Researcher: The target is the biotin carboxyl carrier protein subunit of acetyl-CoA carboxylase from Actinomycetes. What is its binding site like?

Modeller: It spans strands and loops, mixing acidic and hydrophobic side chains. Every structure and binding change here is a computational prediction, not an experimental observation.

Researcher: The target sequence is: MNSHPTQIRAEMVANVLSISVSVGEVIANGDILLLLESMKMEIPVLSEISGTVVEIAVSPGDVIQEGDLLIRLEAKV

The starting nanobody is: DVQLQASGGGSVQAGGSLRLSCVASQNVSSFFLVGWYRQVPGSQRERVALILGDNIKYAGSVEGRFTISRDNAKNSIYLQMNNLKPEDSAVYYCRAIGRRQYWGQGTQVTVSS

Predicted starting complex, target first:
Amino acid sequence: MNSHPTQIRAEMVANVLSISVSVGEVIANGDILLLLESMKMEIPVLSEISGTVVEIAVSPGDVIQEGDLLIRLEAKV
Amino acid sequence: DVQLQASGGGSVQAGGSLRLSCVASQNVSSFFLVGWYRQVPGSQRERVALILGDNIKYAGSVEGRFTISRDNAKNSIYLQMNNLKPEDSAVYYCRAIGRRQYWGQGTQVTVSS
């Protein structure tokens, strides 16, 4: 029921390379939120909604696992 | 919106040099990743060189021969290509990642033996 694009989660094991946003920042659908690295590939993580960044749960250098929360958004209404 | 315009390709004999340029329509300092990729017909696009923050990475096949740089004042990204080999022949694409991801339209490099 609540599979909501406001919870940006890791889809695989990866390293966090950089975070492109700050808490409170207004973002648009398609904006890059952070950059991951997995198997020597740079993987941009995009927002699927317009809204505001309310939580950043990771830091550059972190190793993250599939399912880990990366960023939480609040949808624009 | 950001536009990337790649140029500087051409034909050159093996051992020669070329310098590729990629001009952005907006400030390149706002991108945290800039890079050059190449593609031969029938193959996937491959990473050649990139700048990620303060770090520079090269594909092993070009290390020591190619140099990526950026000039924020000119909103430009460069690839200096020295000691070119026939296997370097490809369409070269610039890439920039910031709030959005952008690709240039490509420039052909042809190296004859």

Numbering runs sequentially along each chain, without an antibody scheme. Which residues form the site?

Modeller: The target's strands contribute L17, S18, L35, E37, M41, E42 and P44, and its loops S20, A28, N29, G30, D31, I32 and K40. The starting nanobody has no reliable pose. Each design is compared with the parent, the best design so far.

Researcher: Take I97L, in the binder's CDR3. Without a pose, I97 has no known partners.

Modeller: It is computed to be unfavorable, so the start remains the parent. The pose is still unresolved, leaving no contacts to explain the result.

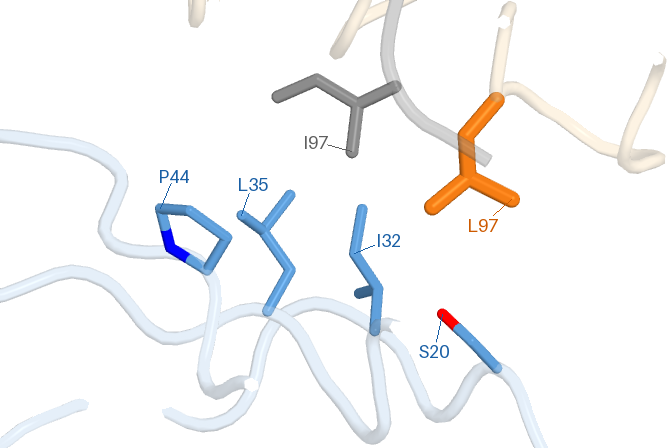
I97L near target S20, I32, L35 and P44, with the old side chain gray, the new one orange and target residues blue. These views use one predicted model apiece and draw its polar contacts as dashes; the description keeps to bonds found in a majority of the models.

Researcher: What about Q101E, also in CDR3 and likewise without known partners?

Modeller: That is a large predicted gain, and it becomes the parent. The nanobody now has a defined pose, yet E101 only grazes target I32 and P44. Its direct contacts don't account for the effect.

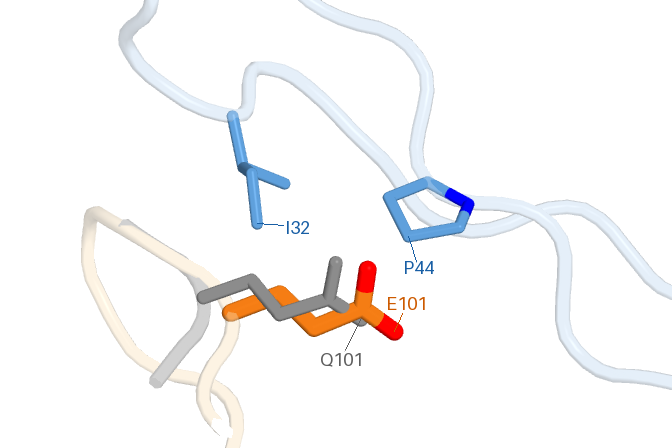
Q101E with target I32 and P44.

Researcher: In this parent, R95 of CDR3 forms a salt bridge with target E42 and hydrogen-bonds to its backbone. How does R95K fare?

Modeller: It is predicted to diminish binding. Lysine keeps the salt bridge but loses the backbone bond, while binder Y37 gains contact with target E42, and binder L52 with target S18. Arginine's broad guanidinium group probably engages side chain and backbone together better than lysine's amine can.

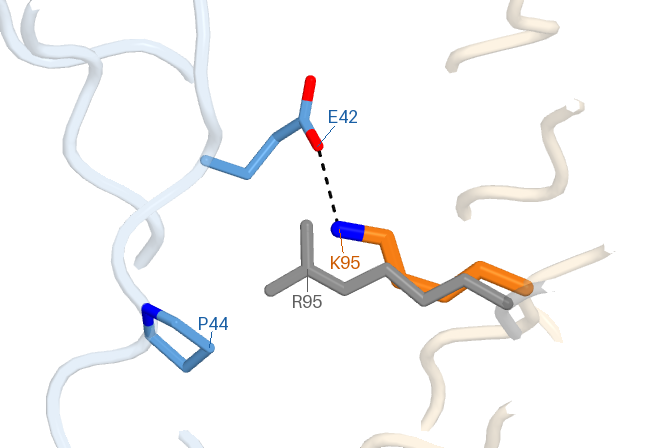
R95K with target E42 and P44.

Researcher: L52, in CDR2, rests against target L17. What does L52I do?

Modeller: The predicted loss is large. Isoleucine only brushes target L17 and S18. It matches leucine in size but branches closer to the backbone, which may keep it from fitting against L17.

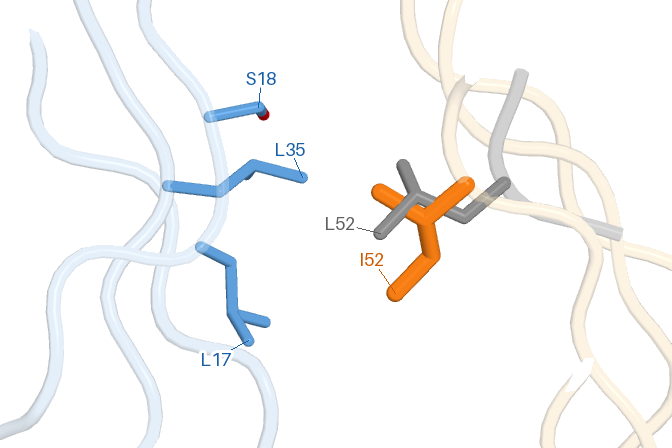
L52I beside target L17, S18 and L35.

Researcher: R100 in CDR3 hydrogen-bonds to the backbone of target N29 and G30, lies against G30 and forms a salt bridge with D31. And R100T?

Modeller: It is computed to be strongly unfavorable, and no dependable pose remains. Short, neutral threonine presumably cannot replace arginine's hold on that loop.

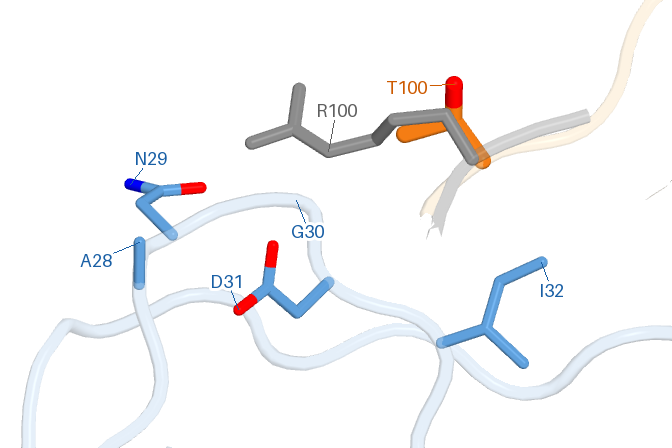
R100T at the target loop from A28 to I32.

Researcher: E101 has just its light contact with target I32 and P44. What happens with E101Y?

Modeller: It is predicted to diminish binding sharply, and the pose becomes uncertain. Tyrosine removes the charge and adds bulk, but glutamate's sparse contacts don't show which matters.

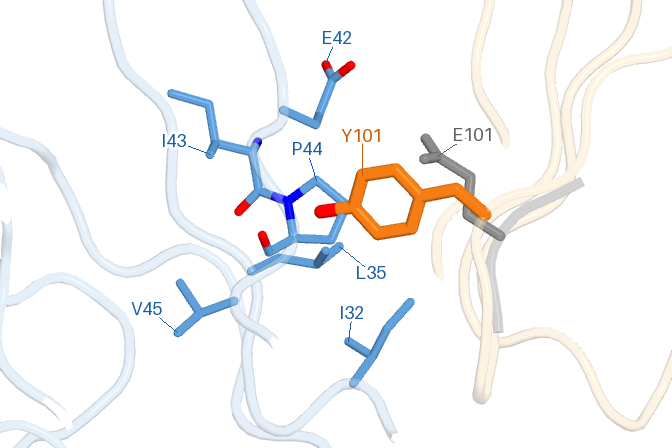
E101Y laid onto the earlier design's pose, near target I32, L35, E42 and P44.

Researcher: R99 of CDR3 makes salt bridges with target E25 and D31, and its backbone hydrogen-bonds to that of target I32. How about R99Y?

Modeller: A large predicted loss, with no settled pose. Tyrosine could in principle keep a backbone bond, so the likelier problem is losing the positive charge beside those carboxylates.

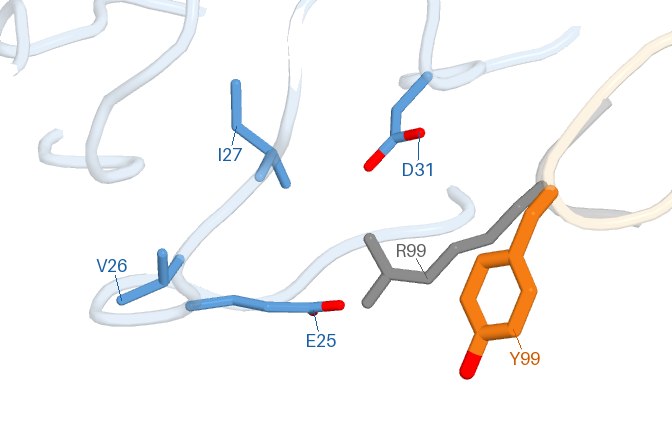
R99Y with target E25, V26, I27 and D31.

Researcher: I97 now sits against target L35. What does I97V give?

Modeller: That change is computed to be very unfavorable. Valine scarcely reaches target I32 and L35. Being a carbon shorter, it probably leaves this hydrophobic patch poorly covered.

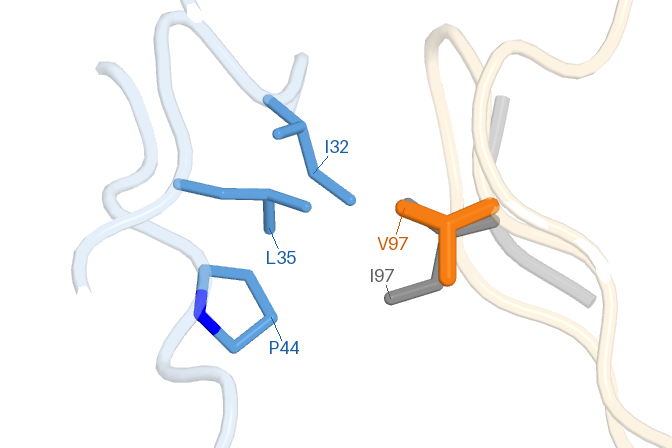
I97V facing target I32, L35 and P44.

Researcher: Suppose R100S replaces the arginine that grips target N29, G30 and D31.

Modeller: The predicted loss is large. Serine only skims target I32, and the salt bridge between binder K57 and target E37 also disappears. Losing the loop contacts may loosen the interface more widely.

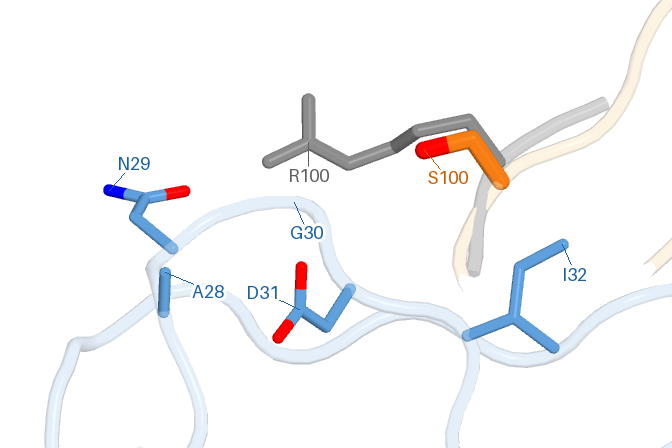
R100S beside target residues A28 to I32.

Researcher: And E101P, where glutamate lightly touches target I32 and P44?

Modeller: It is predicted to diminish binding greatly, leaving no trustworthy pose. Proline removes the charge and constrains the backbone, and either could disturb CDR3.

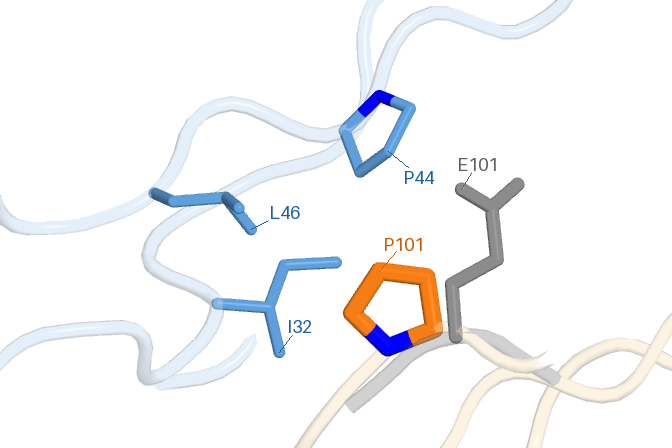
E101P with target I32, P44 and L46.

Researcher: G98, in CDR3, makes only glancing contact with target I32. What comes of G98F?

Modeller: A large predicted loss, and the placement is no longer reliable. Glycine may allow a bend that phenylalanine resists, though the contacts alone don't establish that.

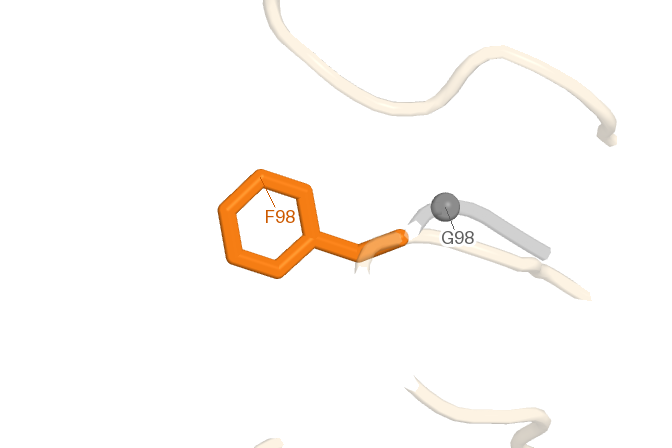
G98F, with no target residue close enough to be drawn.

Researcher: R95 holds target E42 by both side chain and backbone. What about R95L?

Modeller: It is computed to be highly unfavorable, with no clear pose. Leucine's side chain offers neither charge nor hydrogen bonds, which probably explains why it does worse than lysine.

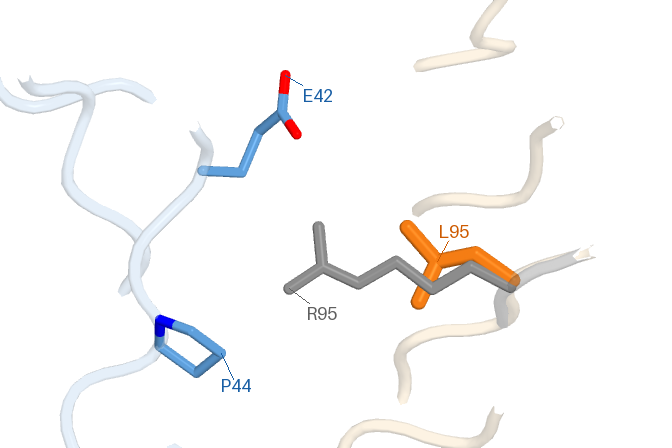
R95L laid onto the earlier design's pose, with target E42 and P44.

Researcher: How does R100Q compare, given arginine's bonds to target N29, G30 and D31?

Modeller: It is a predicted loss, though milder than with threonine or serine. Glutamine hydrogen-bonds to the G30 backbone and to D31, but lacks the salt bridge and the N29 bond. A long polar side chain seems to do part of arginine's job.

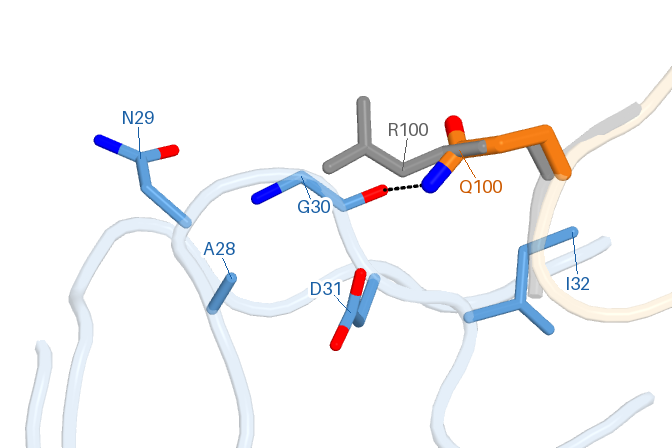
R100Q at the target's A28 to I32 loop.

Researcher: And R100N, replacing the same arginine on that loop?

Modeller: It is predicted to diminish binding substantially. Asparagine makes only faint contact with target G30 and I32. It carries glutamine's amide on a shorter arm, so the comparison suggests that reach matters.

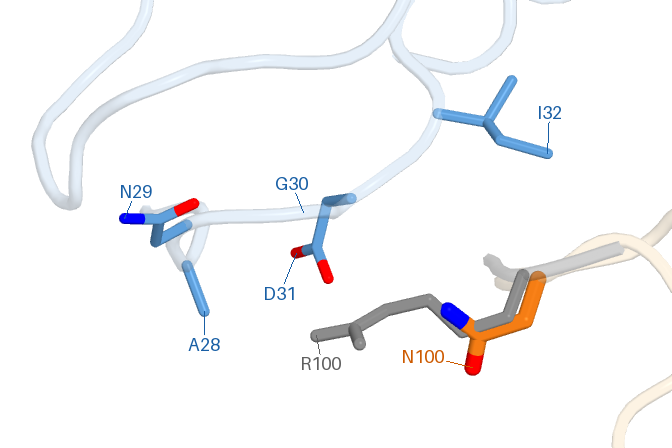
R100N with target A28, N29, G30, D31 and I32.

Researcher: L50, in CDR2, lies against target E42. What does L50R do?

Modeller: It is computed to be favorable, so Q101E/L50R becomes the parent. Arginine keeps the contact and adds a salt bridge to E42. Its hydrocarbon stem likely stands in for leucine while its tip complements the carboxylate.

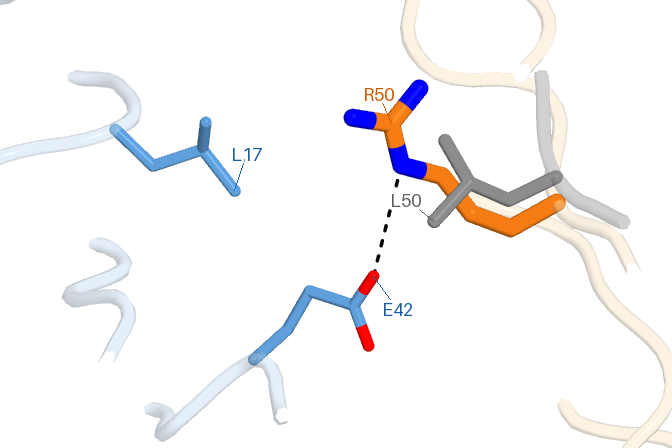
L50R with target L17 and E42.

Researcher: In this parent, E101 still just grazes target I32 and P44. How does E101T fare?

Modeller: The result is a large predicted loss. Threonine brushes only P44. Binder F32 loses target S20, binder I97 loses target L35, and binder R99 loses its salt bridge to target E25. Glutamate outperforms every alternative tried here, perhaps because it helps position the binder's loops.

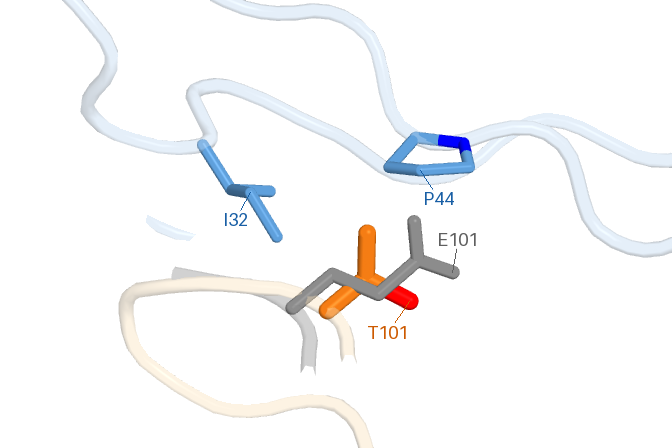
E101T near target I32 and P44.

Researcher: With I97 resting on target L35, what does I97L do in the current parent?

Modeller: Here it is predicted to boost binding, and it is carried forward. Leucine nestles against both I32 and L35 of the target. Binder F32 moves from target S20 to I32, binder R47 gains contact with target K40 and E42, and binder R99 gives up its salt bridge to target E25. The same change was a predicted loss in the starting design, so leucine's shape probably helps only once the surrounding interface is established.

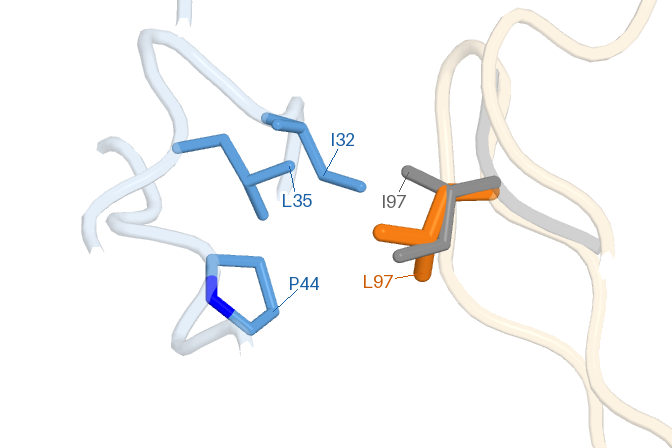
I97L against target I32, L35 and P44.

Researcher: Binder R50 now shares target E42 with R95, which keeps its salt bridge and backbone bond. What about R95L in this setting?

Modeller: It is computed to be strongly unfavorable. Leucine makes no lasting target contact, although binder L97 and E101 both settle against target P44. R50 apparently cannot substitute for R95.

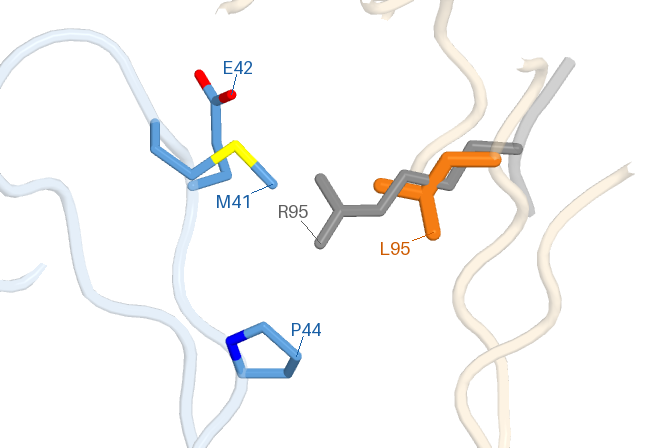
R95L with target M41, E42 and P44.

Researcher: L52 still leans on target L17. And L52F?

Modeller: That is a predicted loss, so the parent stays. Phenylalanine contacts both L17 and L35 of the target, so the contacts don't explain the decline. Together with isoleucine, it suggests that shape matters here beyond hydrophobicity.

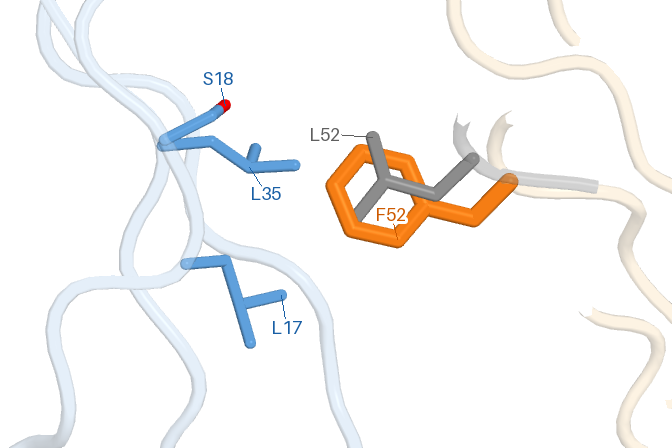
L52F beside target L17, S18 and L35.

Researcher: Which design is best overall?

Modeller: L50R/I97L/Q101E, a large predicted gain over the start, with a confidently modelled interface. Its sequence is: DVQLQASGGGSVQAGGSLRLSCVASQNVSSFFLVGWYRQVPGSQRERVARILGDNIKYAGSVEGRFTISRDNAKNSIYLQMNNLKPEDSAVYYCRALGRREYWGQGTQVTVSS

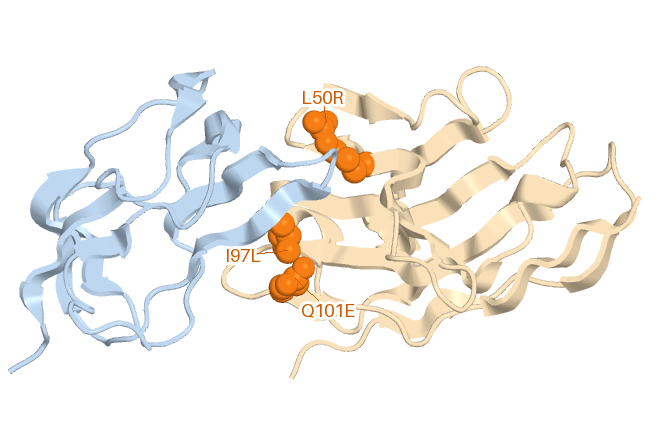
The whole final complex, with the target pale blue, the binder pale orange and side chains that differ from the start as orange spheres.

Researcher: What does this target want from a binder?

Modeller: The predictions favor long, positively charged side chains facing its acidic residues. Binder R95 and R50 pair with target E42, while R99 and R100 pair with target D31 and bond to the nearby backbone. Binder R47 bridges to target E37 and E42, K57 to E37, and Y37 hydrogen-bonds to E42 and touches M41, though those binder positions were not varied.

On the hydrophobic patch, they favor leucine at binder 52 against target L17 and, with the other changes present, leucine at 97 against target I32 and L35. They also favor keeping binder G98 and E101, despite their minimal contact. They argue against shortening or neutralizing the arginines at 95, 99 and 100, against isoleucine or phenylalanine at 52, and against valine at 97 or a bulky ring at 98.